Nanobody substitutions against a Butyrivibrio LytTr domain

The target was a LytTr DNA-binding domain-containing protein from Butyrivibrio, possibly a single domain of it. Its binding site combined helix, strand and loop, with hydrophobic side chains among charged ones. The binder was a nanobody, with three variable loops (CDR1 to CDR3) on a framework, numbered here sequentially along the chain. Every structure, and every gain, loss or tie described below, was computed rather than measured.

Target sequence: MSFPLVEGDADLRYEDIVFIDTCGRKCVFHTVDGRVFQIYRKLDVLQKEFEKHGFIRCHRYYMINRHFAVSLKNYVITLSDGSTFSVSRARYGDVKEKLL

Starting nanobody: QVQLQESGGGLVQAGGSLRLSCAASGRTSGIVRMGWFRKAPGKEREFVAAIFLIDGGIYYADSVKGRFAFSRDNAKNTVYLQMNSLKPEDTAVYYCVAVVKDPNIVNYRGMEDYWGQGTQVTVSS

The site comprised target residues E15, D16, V32, N65 to K73, K96, E97, L99 and L100. Each round made one or two substitutions in the running best, initially the starting nanobody, and was judged against it.

The first round paired I54→G with Y59→R in CDR2, and it seemed that they left affinity for the target far lower. I54 had packed on target V70, while Y59 lay against target K96 and L99 and hydrogen-bonded to the L100 backbone. The variant had no reliable pose. Removing a hydrophobic side chain or placing a positive charge beside lysine could each have been responsible.

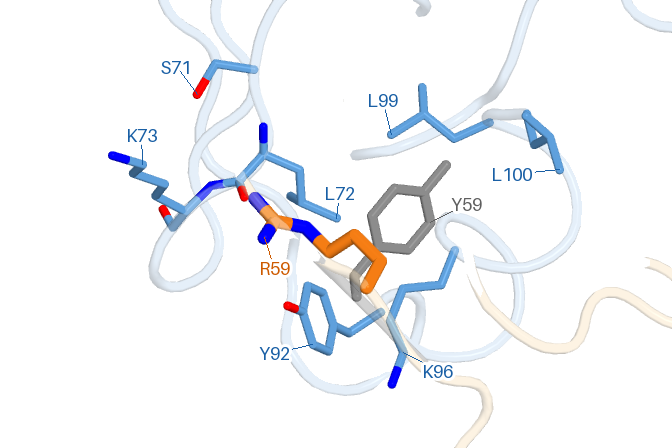
Y59→R near target K96, L99 and L100, with the old side chain gray, the new one orange and target residues blue. Each close-up shows one of several predicted models, with close polar atoms joined by dashes; the text follows the consensus of the predictions, so the two can differ.

With V99→E and M111→L in CDR3, affinity was estimated to be far below that of the running best. Binder V99 had grazed target R66 and L100, and M111 had packed on target H67. No dependable pose emerged. A charge beside leucine may have been costly, but the substitutions were not tested separately.

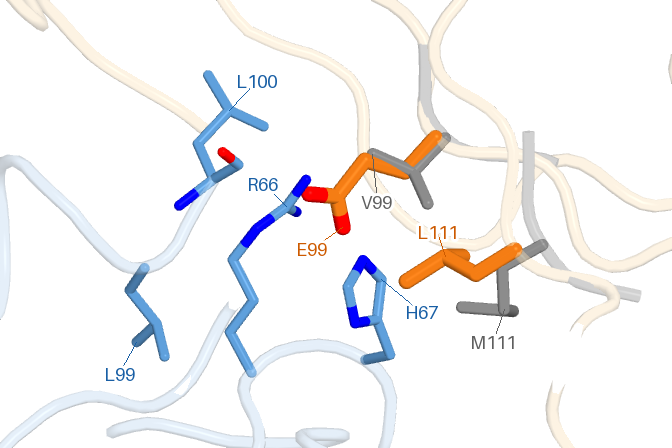
V99→E and M111→L near target R66, H67 and L100.

Next came N104→R and Y108→R, also in CDR3, and the predicted outcome for binding was an improvement. N104 had made no steady contact, Y108 had packed on target F68, and neither arginine held a lasting contact. The contacts therefore did not explain the gain. Both substitutions entered the running best.

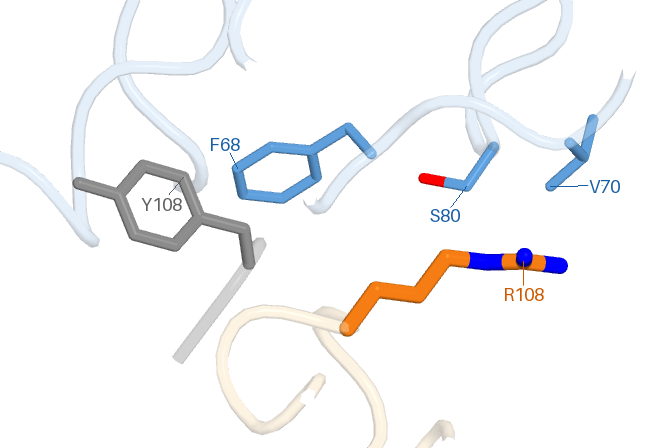
Y108→R near target F68, V70 and S80.

Given R33→S in CDR1, the binder was expected to bind much worse. R33 had hydrogen-bonded to the backbone of target R66, A69 and L99 and packed on L100; with serine, no convincing pose was found. Arginine can reach several backbone carbonyls at once, which probably outweighed its closeness to the positive target R66.

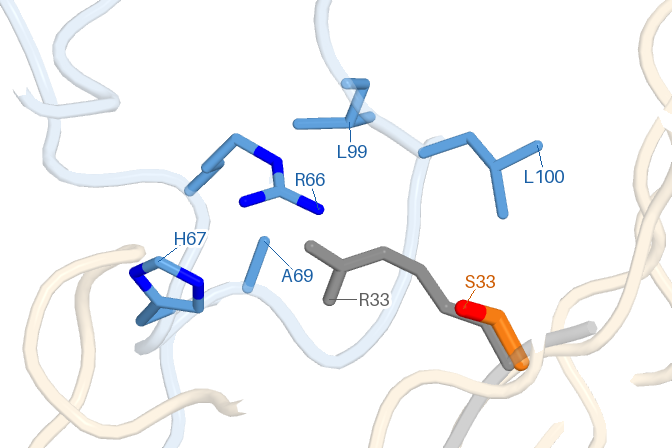
R33→S near target R66, A69, L99 and L100.

Once A50→P and Y59→D were made in CDR2, the modelled interaction was severely undermined. A50 had packed on target L100, and Y59 on target L72 and K96, with a hydrogen bond to the L72 backbone. The variant could not be placed with confidence. Proline may have distorted the strand, or aspartate may have been a poor replacement for the ring.

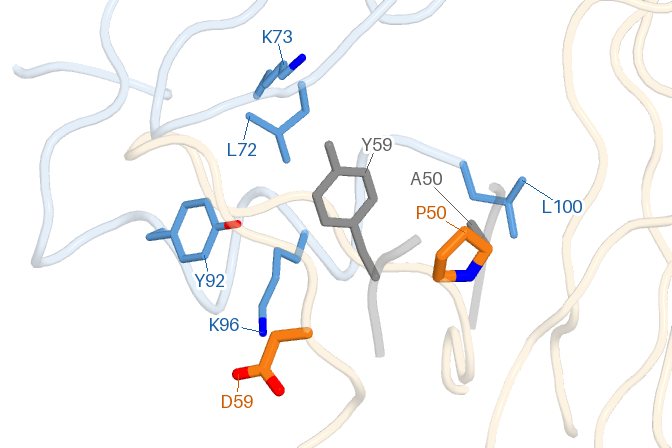
A50→P and Y59→D near target L72, K96 and L100.

M111→T was predicted to be about neutral for binding. Methionine had packed on target H67 and F68. Threonine kept the H67 packing and hydrogen-bonded to that residue, while binder D55 gained a hydrogen bond to target S71. The polar gains may have balanced the lost packing, and the running best stayed as it was.

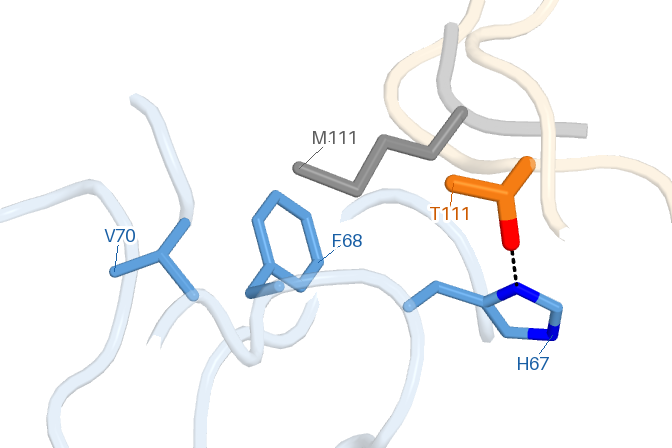
M111→T near target H67 and F68.

It appeared from the prediction that R108→S left affinity higher. Where arginine had made no steady contact, serine packed on target E15, H67 and F68 and hydrogen-bonded to the E15 backbone through both its side chain and its own backbone. Binder N107 also engaged target E15 and D16, and D55 formed a salt bridge with target K73, although some packing elsewhere was lost. A small residue probably let CDR3 settle closer. This became the running best.

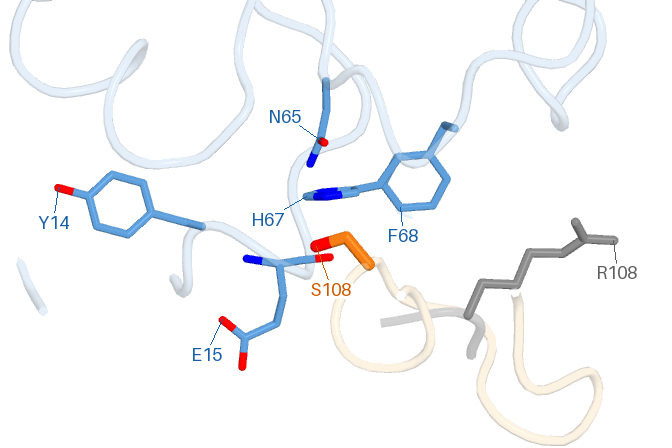
R108→S near target E15, H67 and F68.

The D55→S variant's affinity was estimated to be far lower than that of the running best. This CDR2 position exchanged its salt bridge with target K73 for a hydrogen bond to the target V70 backbone, and binder I54 lost its packing on V70. A neutral hydroxyl was apparently a poor substitute for an acid near lysine.

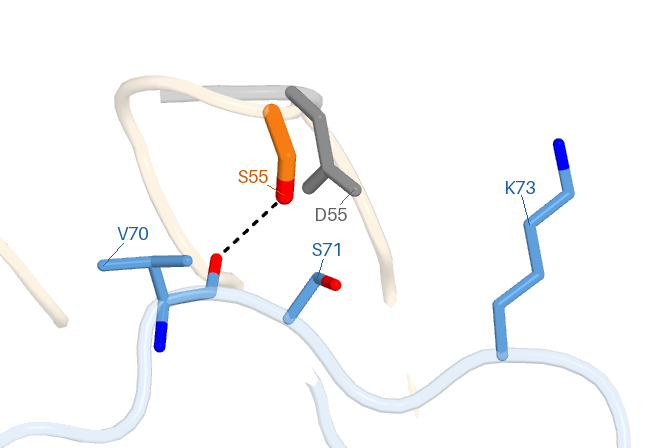
D55→S near target V70, S71 and K73.

The next substitution was N107→P, and the computed outcome was a decline in binding. Asparagine had packed on target E15 and D16 and hydrogen-bonded to D16, whereas proline made no steady contact. Neighbouring S108 also lost its backbone pairing with target E15 and its packing on E15 and H67, suggesting that the rigid proline had reshaped the loop.

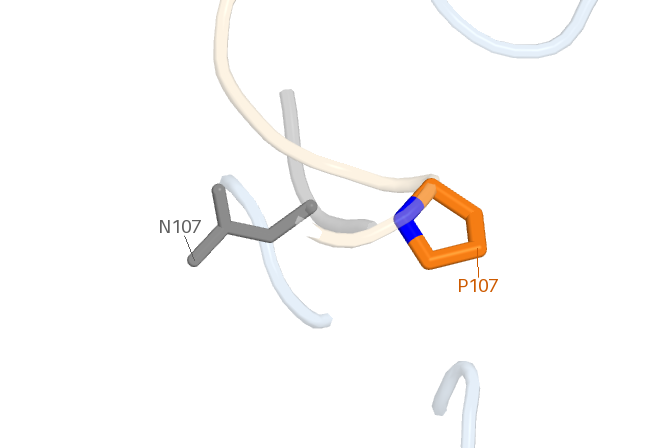
N107→P, with the old binder laid onto the new pose.

With N107→G instead, the binder was expected to bind worse. Glycine only brushed target E15, V32 and F68, and a new hydrogen bond from binder D55 to target S71 did not compensate. Since both a flexible and a rigid replacement fell short, the asparagine side chain itself probably contributed.

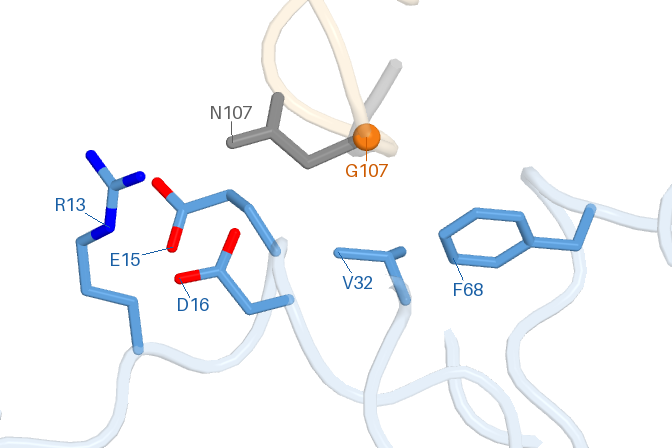
N107→G near target E15, D16, V32 and F68.

Once A50→M in CDR2 and V106→L in CDR3 were made, the predicted interaction was weakened. Leucine, like valine, only skimmed target V32 and F68. Methionine reached beyond target L100 to K96 and L99. Despite other gains, binder F52 lost target A69, D55 lost its salt bridge, and Y59 switched its hydrogen bond from the target L100 backbone to L72. The extra bulk may have displaced CDR2.

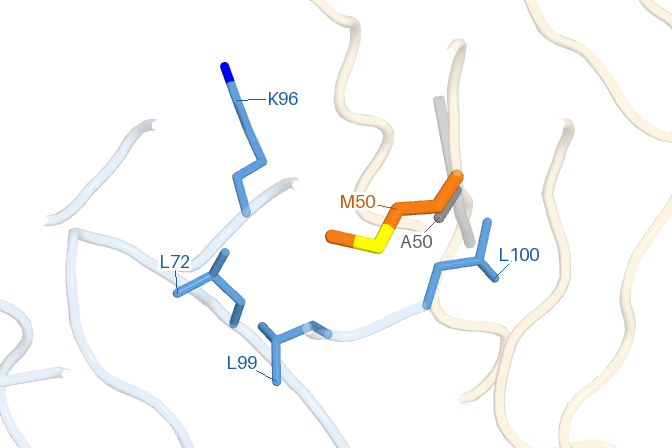
A50→M near target K96, L99 and L100.

Together, A50→M and N107→R were predicted to be detrimental to binding. The pose shifted: methionine left target L100 and barely reached target V32, while arginine lay on target S86, away from E15 and D16. Binder F47 lost target K96, and F52 lost target A69 and L99. Either longer side chain could have upset the fit.

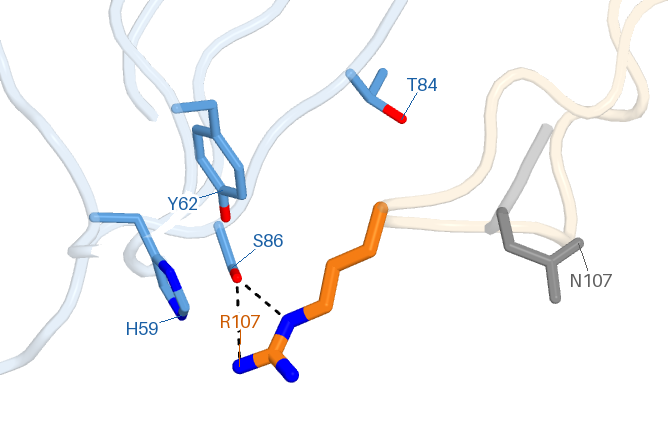
N107→R near target T84 and S86.

It seemed that D55→Y with D113→A left affinity much lower. D55 had formed a salt bridge with target K73, and D113, in CDR3, another with target R66. No trustworthy pose remained. Removing both acids plausibly cost the binder its charge complementarity, though their shares could not be separated.

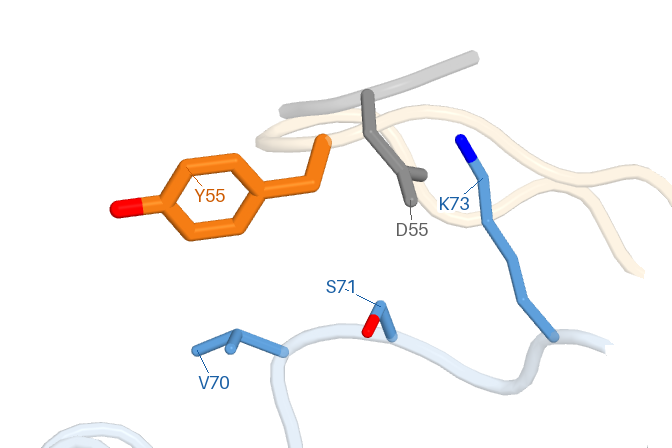
D55→Y near target V70, S71 and K73.

The affinity of the N107→G, S108→Y variant was estimated to be far below that of the running best. Glycine held no steady contact, and tyrosine kept only the packing on target F68, losing the E15 hydrogen bonds. Binder R109 gained a salt bridge with target D16, while D55 lost its own. N107→G alone had cost less, so the bulky tyrosine probably added to the loss.

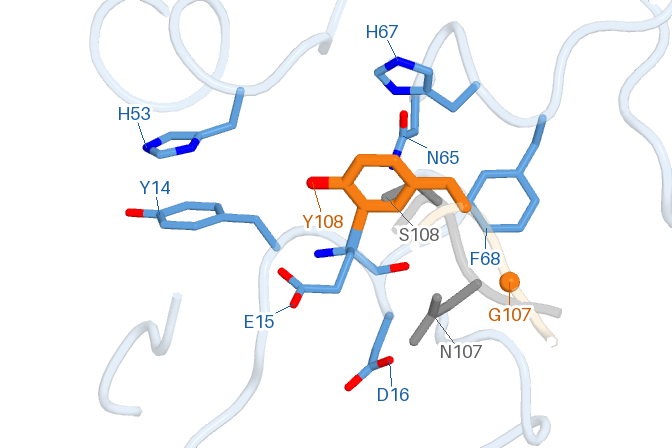
N107→G and S108→Y near target E15, D16, H67 and F68.

Another round made D55→G, and the predicted result was a decline in binding. Glycine hydrogen-bonded through its backbone to target V70 and K73, but the salt bridge went, as did binder I54's packing on V70. Those backbone bonds may explain why the loss was smaller than with serine.

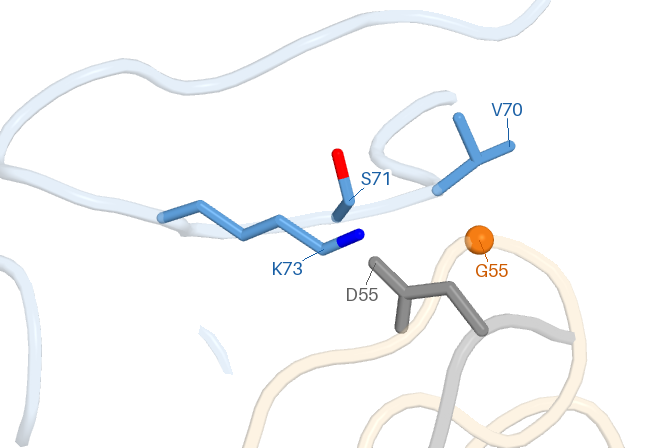
D55→G near target V70, S71 and K73.

Given N107→D and M111→T, the binder was expected to bind better. Aspartate still packed on target E15, but lost the hydrogen bond to target D16 and sat near its like charge. Threonine added a hydrogen bond to the target H67 backbone. Binder V32 regained packing on target V70 as I54 lost it, R33 regained target L100, and D55 traded its salt bridge for a hydrogen bond to target S71. M111→T had been neutral in an earlier background, but aspartate was never tested alone and its contacts did not explain a gain. The pair entered the running best.

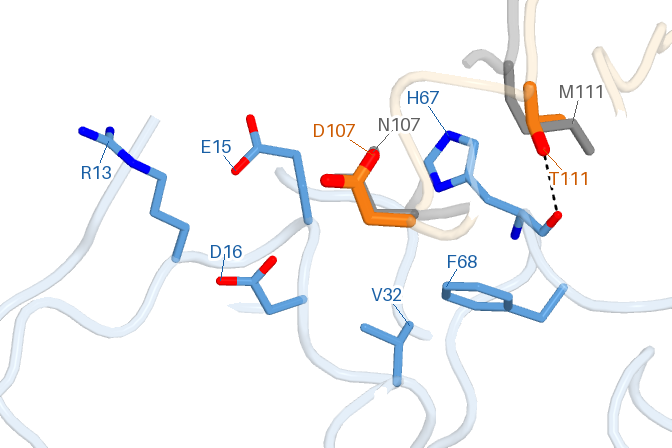
N107→D and M111→T near target E15, D16 and H67.

Once F52→Y and G57→A were made in CDR2, the computed interaction was greatly weakened. Position 57 had no steady contact either way. F52 had packed on target A69 through L72 and on L99. In a different pose, tyrosine lay against target V32, F68, S80 and D81, hydrogen-bonding to the V32 backbone. Its hydroxyl may not have suited the original hydrophobic patch, or alanine may have strained the loop.

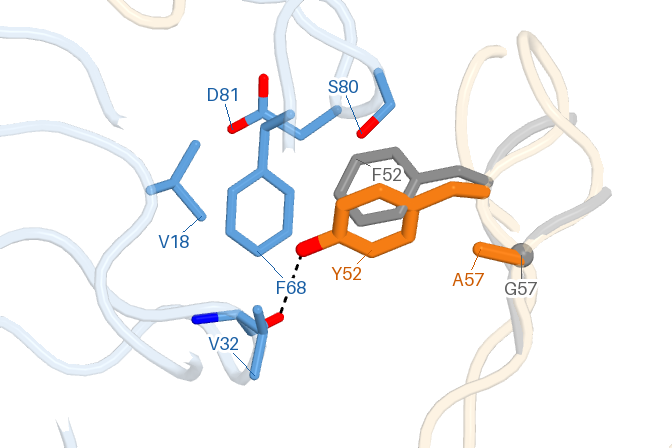
F52→Y and G57→A with target V32, F68, S80 and D81.

V99→I was predicted to be detrimental to binding. Both side chains packed on target L100, but binder R33 lost its packing there, binder V32 gave way to I54 on target V70, and D55 lost its hydrogen bond to target S71. One extra carbon may have crowded the space around L100.

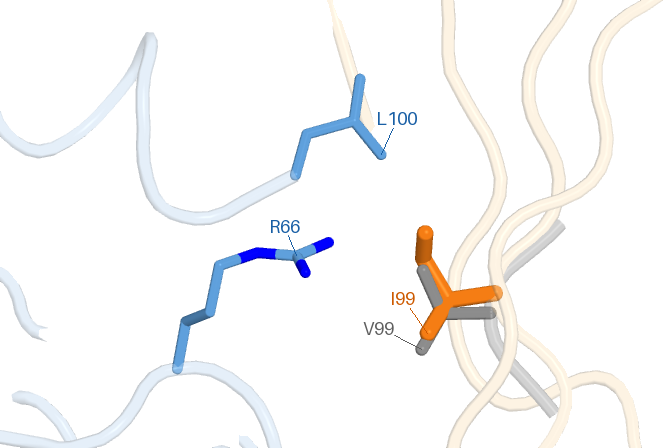
V99→I near target R66 and L100.

It would seem that S108→M left affinity far lower. Methionine packed only on target F68, losing serine's hold on E15 and H67. Binder D107 left target E15 and T111 lost its hydrogen bond to the target H67 backbone, while R109 paired with target D16 and I54 regained target V70. As with arginine and tyrosine, a large side chain probably kept the loop from seating.

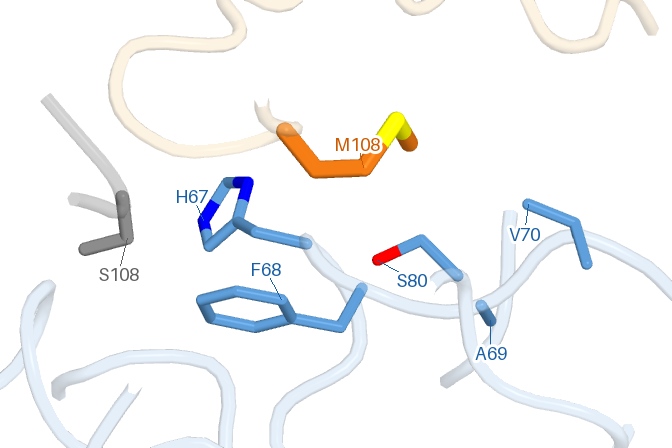
S108→M near target H67, F68 and V70.

The best design overall carried N104→R, N107→D, Y108→S and M111→T, all in CDR3. It was predicted to bind far better than the starting nanobody, with a confidently modelled interface.

Final nanobody: QVQLQESGGGLVQAGGSLRLSCAASGRTSGIVRMGWFRKAPGKEREFVAAIFLIDGGIYYADSVKGRFAFSRDNAKNTVYLQMNSLKPEDTAVYYCVAVVKDPRIVDSRGTEDYWGQGTQVTVSS

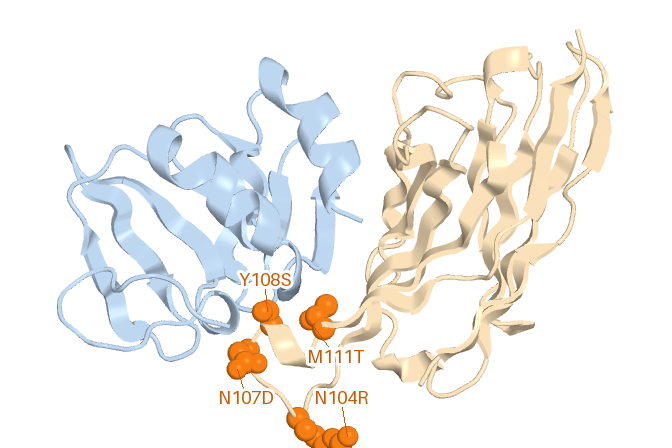
The final complex, with the target pale blue, the binder pale orange and side chains that differ from the start as orange spheres.

The predictions favored a closely fitted hydrophobic centre, with binder F37, F47, A50 and V99 around target L100, F52 across target A69 to L72, and Y59 on target L72 and K96. They favored arginine at binder position 33 for bonding to the target backbone, and aspartate at 55 near target S71 and K73. Binder D62 and D113 retained salt bridges with target K96 and R66, though neither was tested alone. In CDR3, they favored a small serine at 108 against target E15, H67 and F68, asparagine or aspartate at 107, and methionine or threonine at 111 beside target H67, with D107 and T111 the best pairing tried.

The predictions disfavored bulk at binder position 108, proline or glycine at 107, even modest enlargement of V99, and loss of R33 or D55. Replacing A50, F52 or Y59 also fared badly, but always alongside another substitution, so those warnings were less certain.